How does a binder hold on to a surface where greasy side chains lie among charged groups and exposed backbone? This site on an RNase H family protein from Roseburia faecis poses that problem. Its strands carry valine, leucine and arginine, a helix contributes a histidine, and the surrounding loops add lysines and small polar residues.

The target sequence is: MDVNIYTITSAKSPKSHVAMVIYTLETQTSKGPADVTREEQVEATANEAALLAVIKALEHIKAPCTLHIYTESRFVASGIGWMDGWKENGWKTVKGREVKHKDLWQQLDGLLQEHEVHIHCQEEHSFRKWMQTEVERKRGKRYV

The starting binder is a nanobody (VHH): EVQLVESGGGLVQAGGSLRLSCVASGISSFGILSAWYRQPPGNERDWVATILADLTSYADSVKGRFTVSRDNAKNTLYLQMNSLEPEDTATYYCWDNKNDIWGQGTLVTVSS

Here is the predicted structure of the unmutated complex.
Amino acid sequence: MDVNIYTITSAKSPKSHVAMVIYTLETQTSKGPADVTREEQVEATANEAALLAVIKALEHIKAPCTLHIYTESRFVASGIGWMDGWKENGWKTVKGREVKHKDLWQQLDGLLQEHEVHIHCQEEHSFRKWMQTEVERKRGKRYV
Amino acid sequence: EVQLVESGGGLVQAGGSLRLSCVASGISSFGILSAWYRQPPGNERDWVATILADLTSYADSVKGRFTVSRDNAKNTLYLQMNSLEPEDTATYYCWDNKNDIWGQGTLVTVSS
């Protein structure tokens, strides 16, 4: 079964702050597209929030699927490309330091194991414009 | 060989509640995507609720009143319908994407 996972975050700062993550799961059916959306608040840096958006979406999927994951984050897309190297190197960089955000990357690695995964970075999709508008709407509001 | 059977419909007063069940039988089980639809008398079949993985989505007309759920151990899809209104009168159908099949329907009549 092919599932599209669209992700976005309102987070823009390298410093931890309150932000929103939005993710949509979509699949095509004989009855047309079917989709569900979740919005969640996190306290994270921009890179952490982008990674959490993908992690949180995947936590809902309990059966093997073919996943098309869309992210606006080059950090997420590049990191997924590097994960095999990190795993072979004991989750350390070539200089022997621990990979930054190791715990989140390990969670993501575990969640990806059962699936065929295709990563799409900054690609156009049916929800992109709506999601960009929605994160700006949420970010402009005071959440007291 | 694979069948979906809805149950739990009937006549109910406005403001009342019903719980619909949809049981999958045969060698199949529900996939990750299932939905409820309804067909009001003399109208087309309308989307009511979707469950995709463990996430749910609802038509605006039923949000806050209806809850879809699935029990994989029982091969059963549920629709909890609360605060029923006369406009909810319809034949309710479950649908499963994995098998692309419909149930036979269960009639819900909401009286004023």

Residues are numbered sequentially along each chain, not by an antibody scheme. Every gain, loss or lack of change described here is a computed estimate, as is every structure, and none is a measurement. Each candidate is made from the working design, the best so far, and compared with it.

## Leucine 52 to serine

Binder Leu52, in CDR2, rests against target Leu25 and Val36, so what happens when it becomes serine?

The candidate is predicted to bind worse, and no reliable pose emerges. A small hydroxyl group is probably poor cover for these nonpolar strand residues.

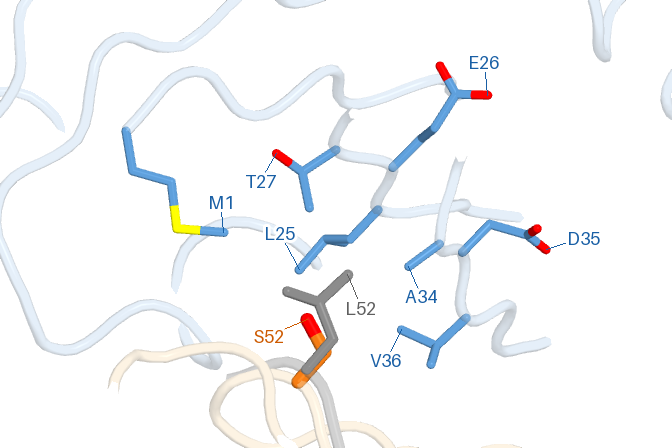
Leucine 52 to serine is overlaid on the earlier pose, with the old side chain gray, the new one orange, and target residues including Leu25 and Val36 blue. Throughout, dashed lines are the polar contacts of just the one model drawn; the text follows the consensus of the predictions, so the two can differ.

## Serine 57 to asparagine

What does asparagine do in place of CDR2's Ser57, which touches target Val36?

It is predicted to boost binding and joins the working design. Asn57 hydrogen-bonds to the backbone of target Asp35, and binder Thr56 gains a backbone hydrogen bond to target Arg38. The longer amide seems to reach a partner that serine cannot.

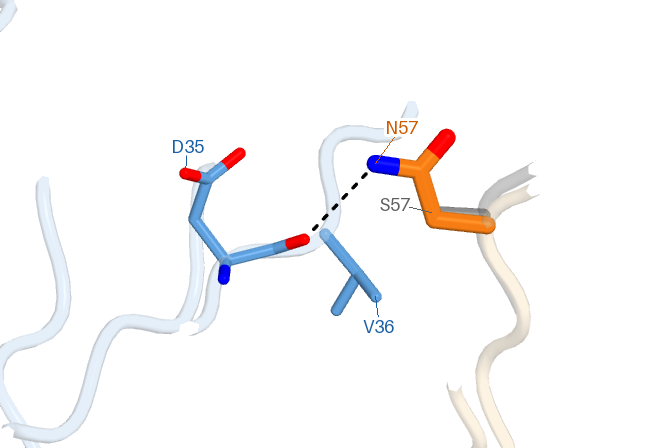
Serine 57 to asparagine is shown beside target Asp35 and Val36.

## Leucine 55 to glutamine

Leu55 of CDR2 lies against target Leu25, Val36, Arg38 and His60. How does glutamine fare there?

It scores far below the working design, and the binder cannot be placed with confidence. A polar amide probably matches neither the shape nor the largely nonpolar lining of this spot.

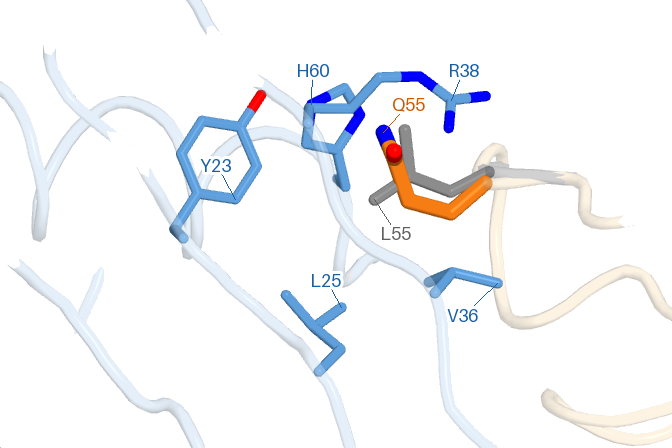
Leucine 55 to glutamine is overlaid on the earlier pose among target Leu25, Val36, Arg38 and His60.

## Leucine 55 to threonine

What if the same binder leucine, set among target Leu25, Val36, Arg38 and His60, becomes threonine?

The mutation is expected to hurt badly, and the pose is again uncertain. Threonine is shorter, more polar and branched nearer the backbone, so it likely leaves leucine's space poorly filled.

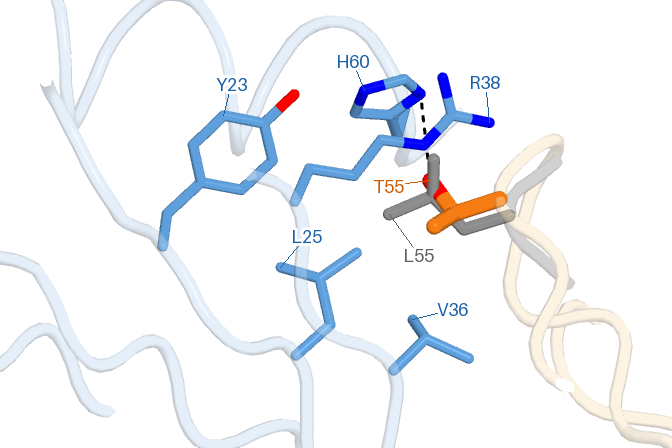
Leucine 55 to threonine appears with target Tyr23, Leu25, Val36, Arg38 and His60.

## Threonine 56 to isoleucine

CDR2's Thr56 makes a backbone hydrogen bond to target Arg38. What follows from changing it to isoleucine?

The candidate underperforms in silico. Ile56 keeps the same bond, so the contacts do not explain the drop.

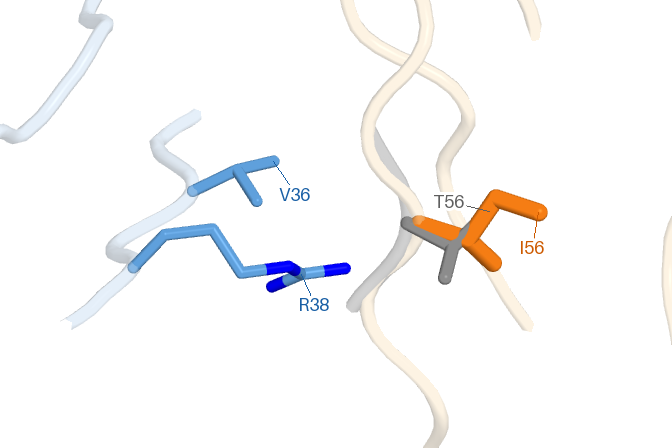
Threonine 56 to isoleucine is drawn near target Val36 and Arg38.

## Aspartate 100 to asparagine

In CDR3, Asp100 hydrogen-bonds to target Ser30 and forms a salt bridge with target Lys31. How does its neutral counterpart, asparagine, compare?

It is predicted to diminish binding. The hydrogen bond survives and binder Leu33 picks up target Thr27, but the salt bridge disappears. Since the two side chains are nearly the same shape, the lost charge is the likely cause.

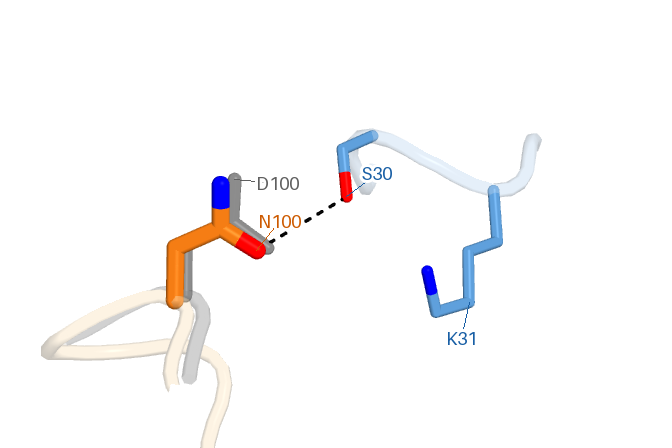
Aspartate 100 to asparagine is shown with target Ser30 and Lys31.

## Leucine 52 to phenylalanine

What comes of putting phenylalanine where binder Leu52 meets target Leu25 and Val36?

This candidate outperforms the working design in silico and replaces it. The ring keeps those contacts and extends to target Met1, Val3, Glu26 and Thr27. Binder Ala53 loses touch with target Ile61, and binder Thr56 loses its bond to target Arg38, but the broader nonpolar coverage apparently outweighs both.

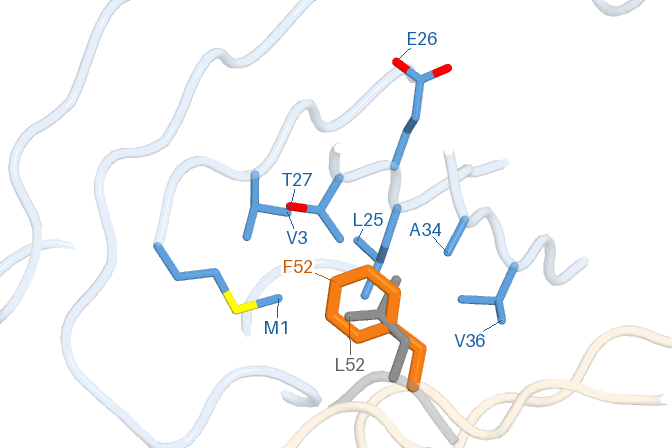
Leucine 52 to phenylalanine appears among target Met1, Val3, Leu25, Thr27 and Val36.

## Leucine 55 to isoleucine

How does the isomer isoleucine fare in place of binder Leu55, against target Leu25, Val36, Arg38 and His60?

The candidate is predicted to bind much worse. Ile55 touches the same residues, but contacts shift elsewhere. Some are gained, while the binder's Asn57 loses its bond to target Asp35, its Phe52 leaves target Met1, and its Trp95 leaves target Lys31. Moving the branch toward the backbone may change how the whole binder sits, which suggests that being nonpolar is not enough here.

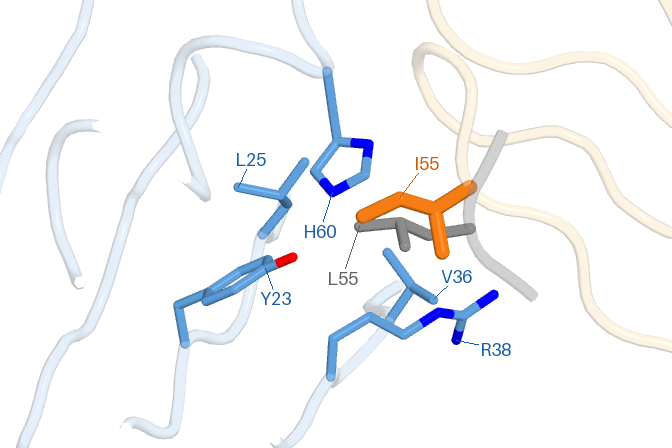
Leucine 55 to isoleucine is drawn with target Leu25, Val36, Arg38 and His60.

## Leucine 55 to glutamine, alongside Phe52

Binder Leu55 still contacts target Leu25, Val36, Arg38 and His60. What does glutamine do now that the binder carries Phe52?

Once more it scores far below the working design, with no dependable pose. The nearby ring does not appear to relieve the need for leucine.

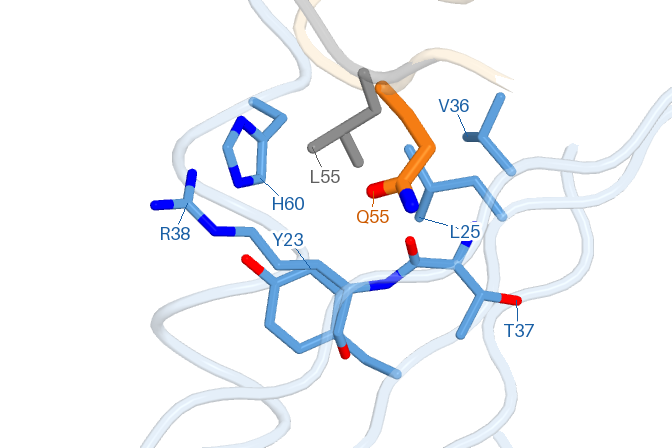
Leucine 55 to glutamine is laid onto the earlier pose beside target Leu25, Val36, Arg38 and His60.

## Phenylalanine 52 to leucine and aspartate 100 to glutamine

Binder Phe52 spans the target patch around Met1, Val3, Leu25 and Val36, while binder Asp100 engages target Ser30 and Lys31. What if they become leucine and glutamine, respectively?

Together the mutations are predicted to diminish binding sharply. Leu52 reaches only target Leu25, Asp35 and Val36, and Gln100 keeps the Ser30 bond without the salt bridge. Both losses plausibly matter despite small gains elsewhere, though this candidate cannot separate them.

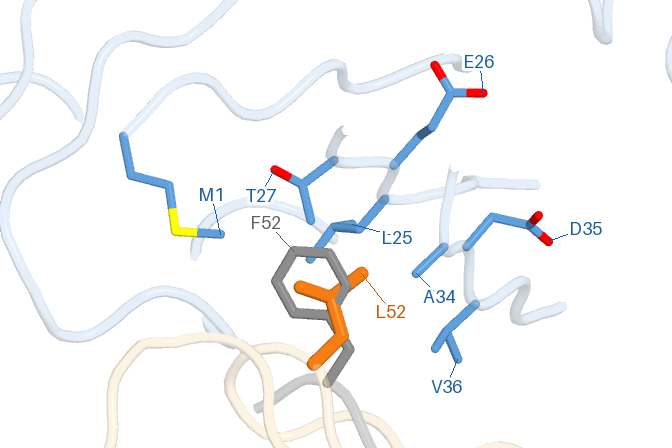
Phenylalanine 52 to leucine is shown near target Met1, Leu25, Asp35 and Val36.

## Tryptophan 95 to histidine

CDR3's Trp95 leans on target Thr29 and Lys31. What is the effect of histidine?

It is expected to hurt considerably. His95 only grazes Lys31, and binder Asp100 loses its salt bridge to that lysine, while the contacts of binder Phe52 also shift. The broad tryptophan ring may support the lysine's carbon chain and so position its charge.

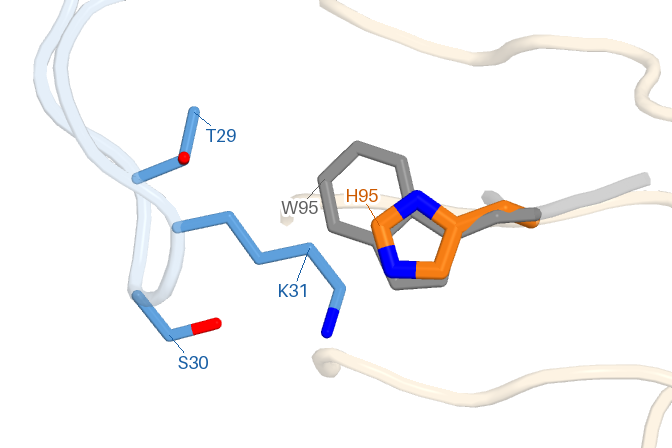
Tryptophan 95 to histidine appears beside target Thr29, Ser30 and Lys31.

## Isoleucine 32 to glutamine and asparagine 99 to glutamine

Ile32 in CDR1 touches target Met1, whereas Asn99 in CDR3 has no lasting target contact. What happens when both become glutamine?

The pair is expected to help, and both are carried forward. Gln32 hydrogen-bonds to the backbone of target Lys62, binder Leu33 takes up contact with Met1, and binder Phe52 slips off target Glu26. Gln99 finds no steady partner. The new bond is a plausible explanation, but neither mutation is tested alone.

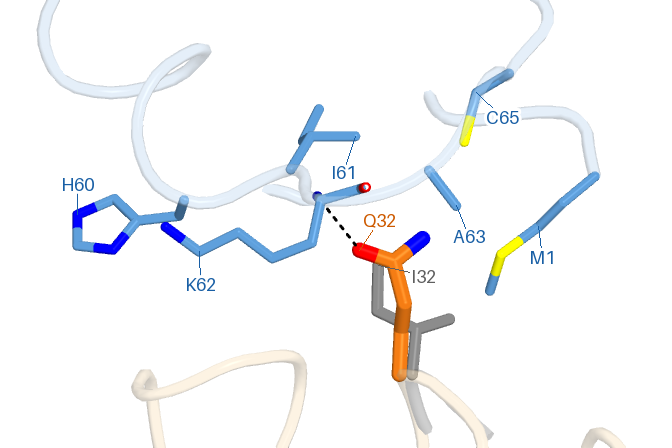
Isoleucine 32 to glutamine is drawn with target Met1, Lys62 and Ala63.

## Phenylalanine 52 to leucine

Binder Phe52 now covers target Met1, Val3, Leu25, Thr27 and Val36. What does a return to leucine do by itself?

The candidate scores below the working design. Leu52 retains only Leu25 and Val36, and the binder's Leu33 and Tyr37 part from target Met1 and Lys31, respectively. This supports the idea that the ring's breadth matters. The drop is milder than in the earlier pairing, hinting that glutamine at binder position 100 carries its own cost.

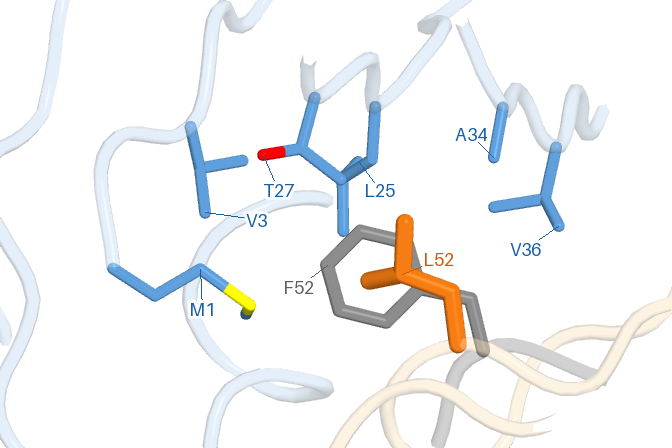
Phenylalanine 52 to leucine is shown among target Met1, Val3, Leu25, Thr27 and Val36.

## Alanine 53 to asparagine

Ala53 of CDR2 sits against target His60. How does asparagine compare?

The candidate is predicted to bind better and becomes the working design. Asn53 hydrogen-bonds to the backbone of His60 and rests on target Lys62, while binder Gln32 adds a bond to the backbone of target Ala63. An amide seems well suited to the backbone groups available where this helix gives way to a loop.

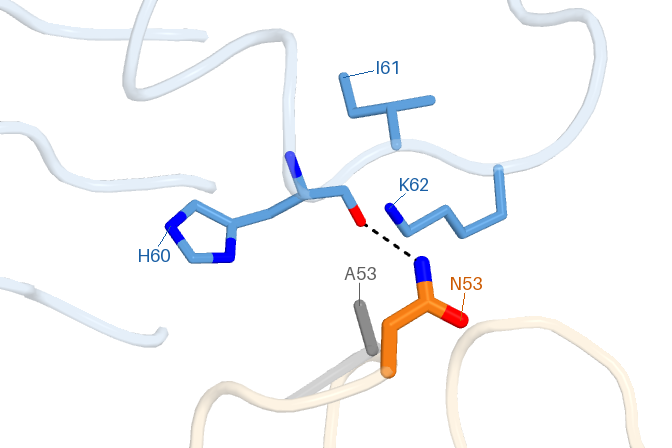
Alanine 53 to asparagine appears with target His60, Ile61 and Lys62.

## Aspartate 54 to leucine

CDR2's Asp54 touches and hydrogen-bonds to target His60, and it makes a backbone hydrogen bond to target Arg38. What does leucine do here?

It underperforms in silico. The Arg38 bond persists, but Leu54 does not engage His60, and neighboring Asn53 loses its bond to that histidine's backbone. Aspartate probably anchors a small polar network that a hydrocarbon cannot sustain.

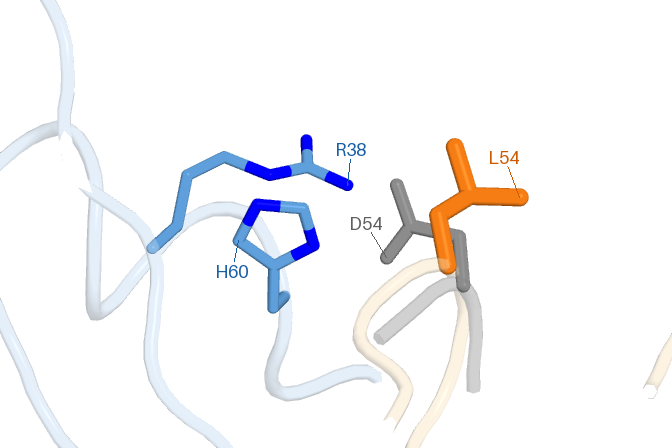
Aspartate 54 to leucine is drawn beside target Arg38 and His60.

## Leucine 33 to aspartate

Leu33 in CDR1 nestles against target Met1, Thr27 and Ala34. What results from swapping in aspartate?

The mutation is predicted to diminish binding greatly, and the binder's placement becomes unclear. Aspartate likely gives up nonpolar contact while bringing a charge that is costly to remove from water.

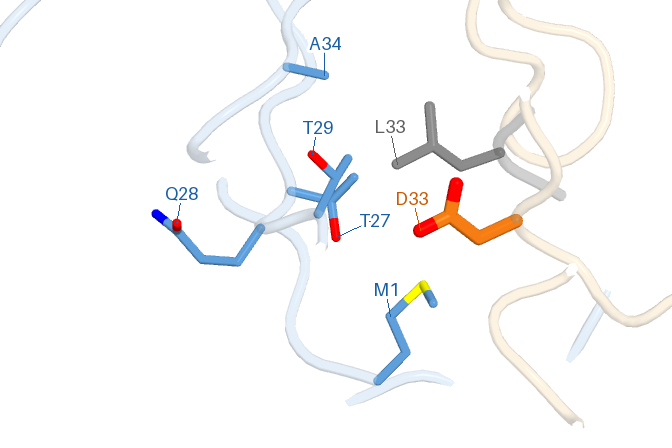
Leucine 33 to aspartate is shown near target Met1, Thr27 and Ala34.

## Phenylalanine 52 to asparagine

The ring of binder Phe52 now meets target Met1, Val3, Leu25, Val36 and Ile61. How does asparagine fare in its place?

The candidate scores far below the working design and yields no trustworthy pose. As with serine, a small polar side chain seems unable to cover this hydrophobic patch.

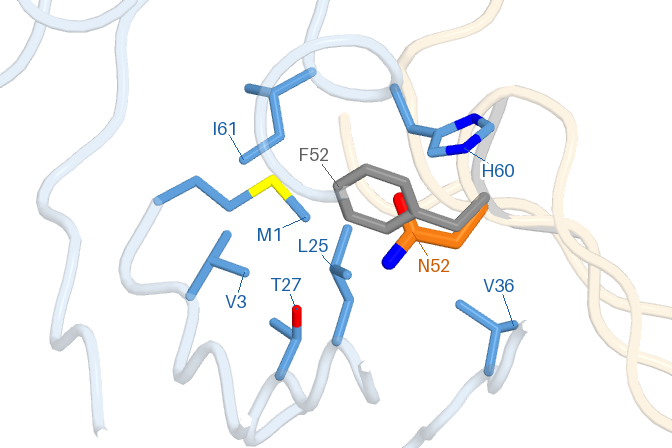
Phenylalanine 52 to asparagine is overlaid on the earlier pose among target Met1, Val3, Leu25, Val36 and Ile61.

## Leucine 33 to alanine

What if binder Leu33, in contact with target Met1, Thr27 and Ala34, becomes alanine?

The candidate is predicted to bind far worse. Ala33 merely brushes Met1 and Thr27. Binder Thr50 gains contact with target Ala34 and Val36, but binder Asp54 loses its bond to target Arg38 and binder Asp100 loses its salt bridge. Alanine adds no charge, so leucine's bulk itself appears to matter.

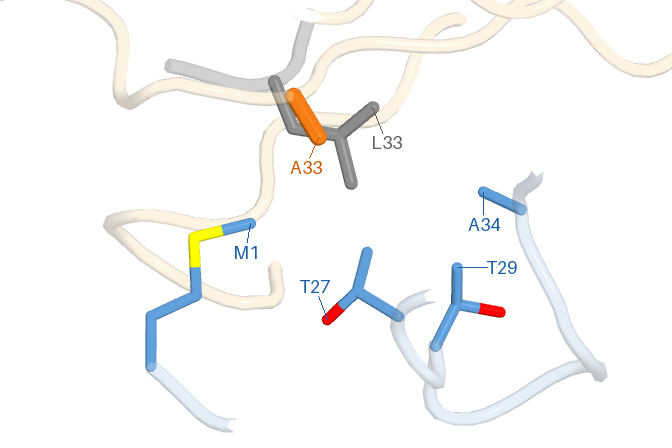
Leucine 33 to alanine appears with target Met1, Thr27, Thr29 and Ala34.

## The resulting design

Which design comes out best overall?

It is the one combining isoleucine 32 to glutamine, leucine 52 to phenylalanine, alanine 53 to asparagine, serine 57 to asparagine and asparagine 99 to glutamine. It is predicted to bind far better than the start, and its interface is modelled with confidence.

Its sequence is: EVQLVESGGGLVQAGGSLRLSCVASGISSFGQLSAWYRQPPGNERDWVATIFNDLTNYADSVKGRFTVSRDNAKNTLYLQMNSLEPEDTATYYCWDNKQDIWGQGTLVTVSS

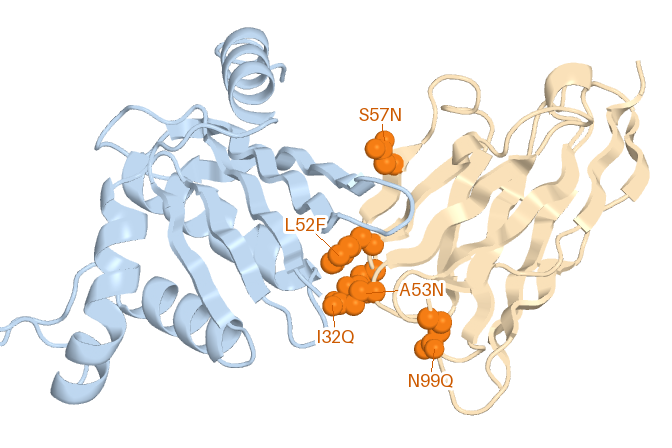
The whole final complex is shown with the target pale blue, the binder pale orange, and side chains that differ from the start as orange spheres.

## What the target wants

What do the predictions favor in a binder for this site?

They favor a closely fitted nonpolar center over the target's strands. At binder position 52, an aromatic ring covering target Met1, Val3, Leu25 and Val36 does best. Binder position 55 calls for leucine, with even isoleucine a poor substitute, and position 33 needs leucine's nonpolar bulk against target Met1, Thr27 and Ala34.

Around that center, they favor polar side chains with specific partners. The binder's Asn53 and Asn57 reach the target backbone at His60 and Asp35, and its Asp54 hydrogen-bonds to His60. Binder Gln32 reaches the backbone of target Lys62 and Ala63, though its benefit is not separated from that of Gln99. In CDR3, the preferred arrangement meets target Lys31 with both a broad ring, Trp95, and a negative charge, Asp100.

The predictions argue against small or polar residues at binder positions 33, 52 and 55, a smaller ring at 95, and loss of the charge at 100. They also disfavor leucine at 54 and isoleucine at 56, so added hydrophobic bulk seems useful only where the target offers a matching surface.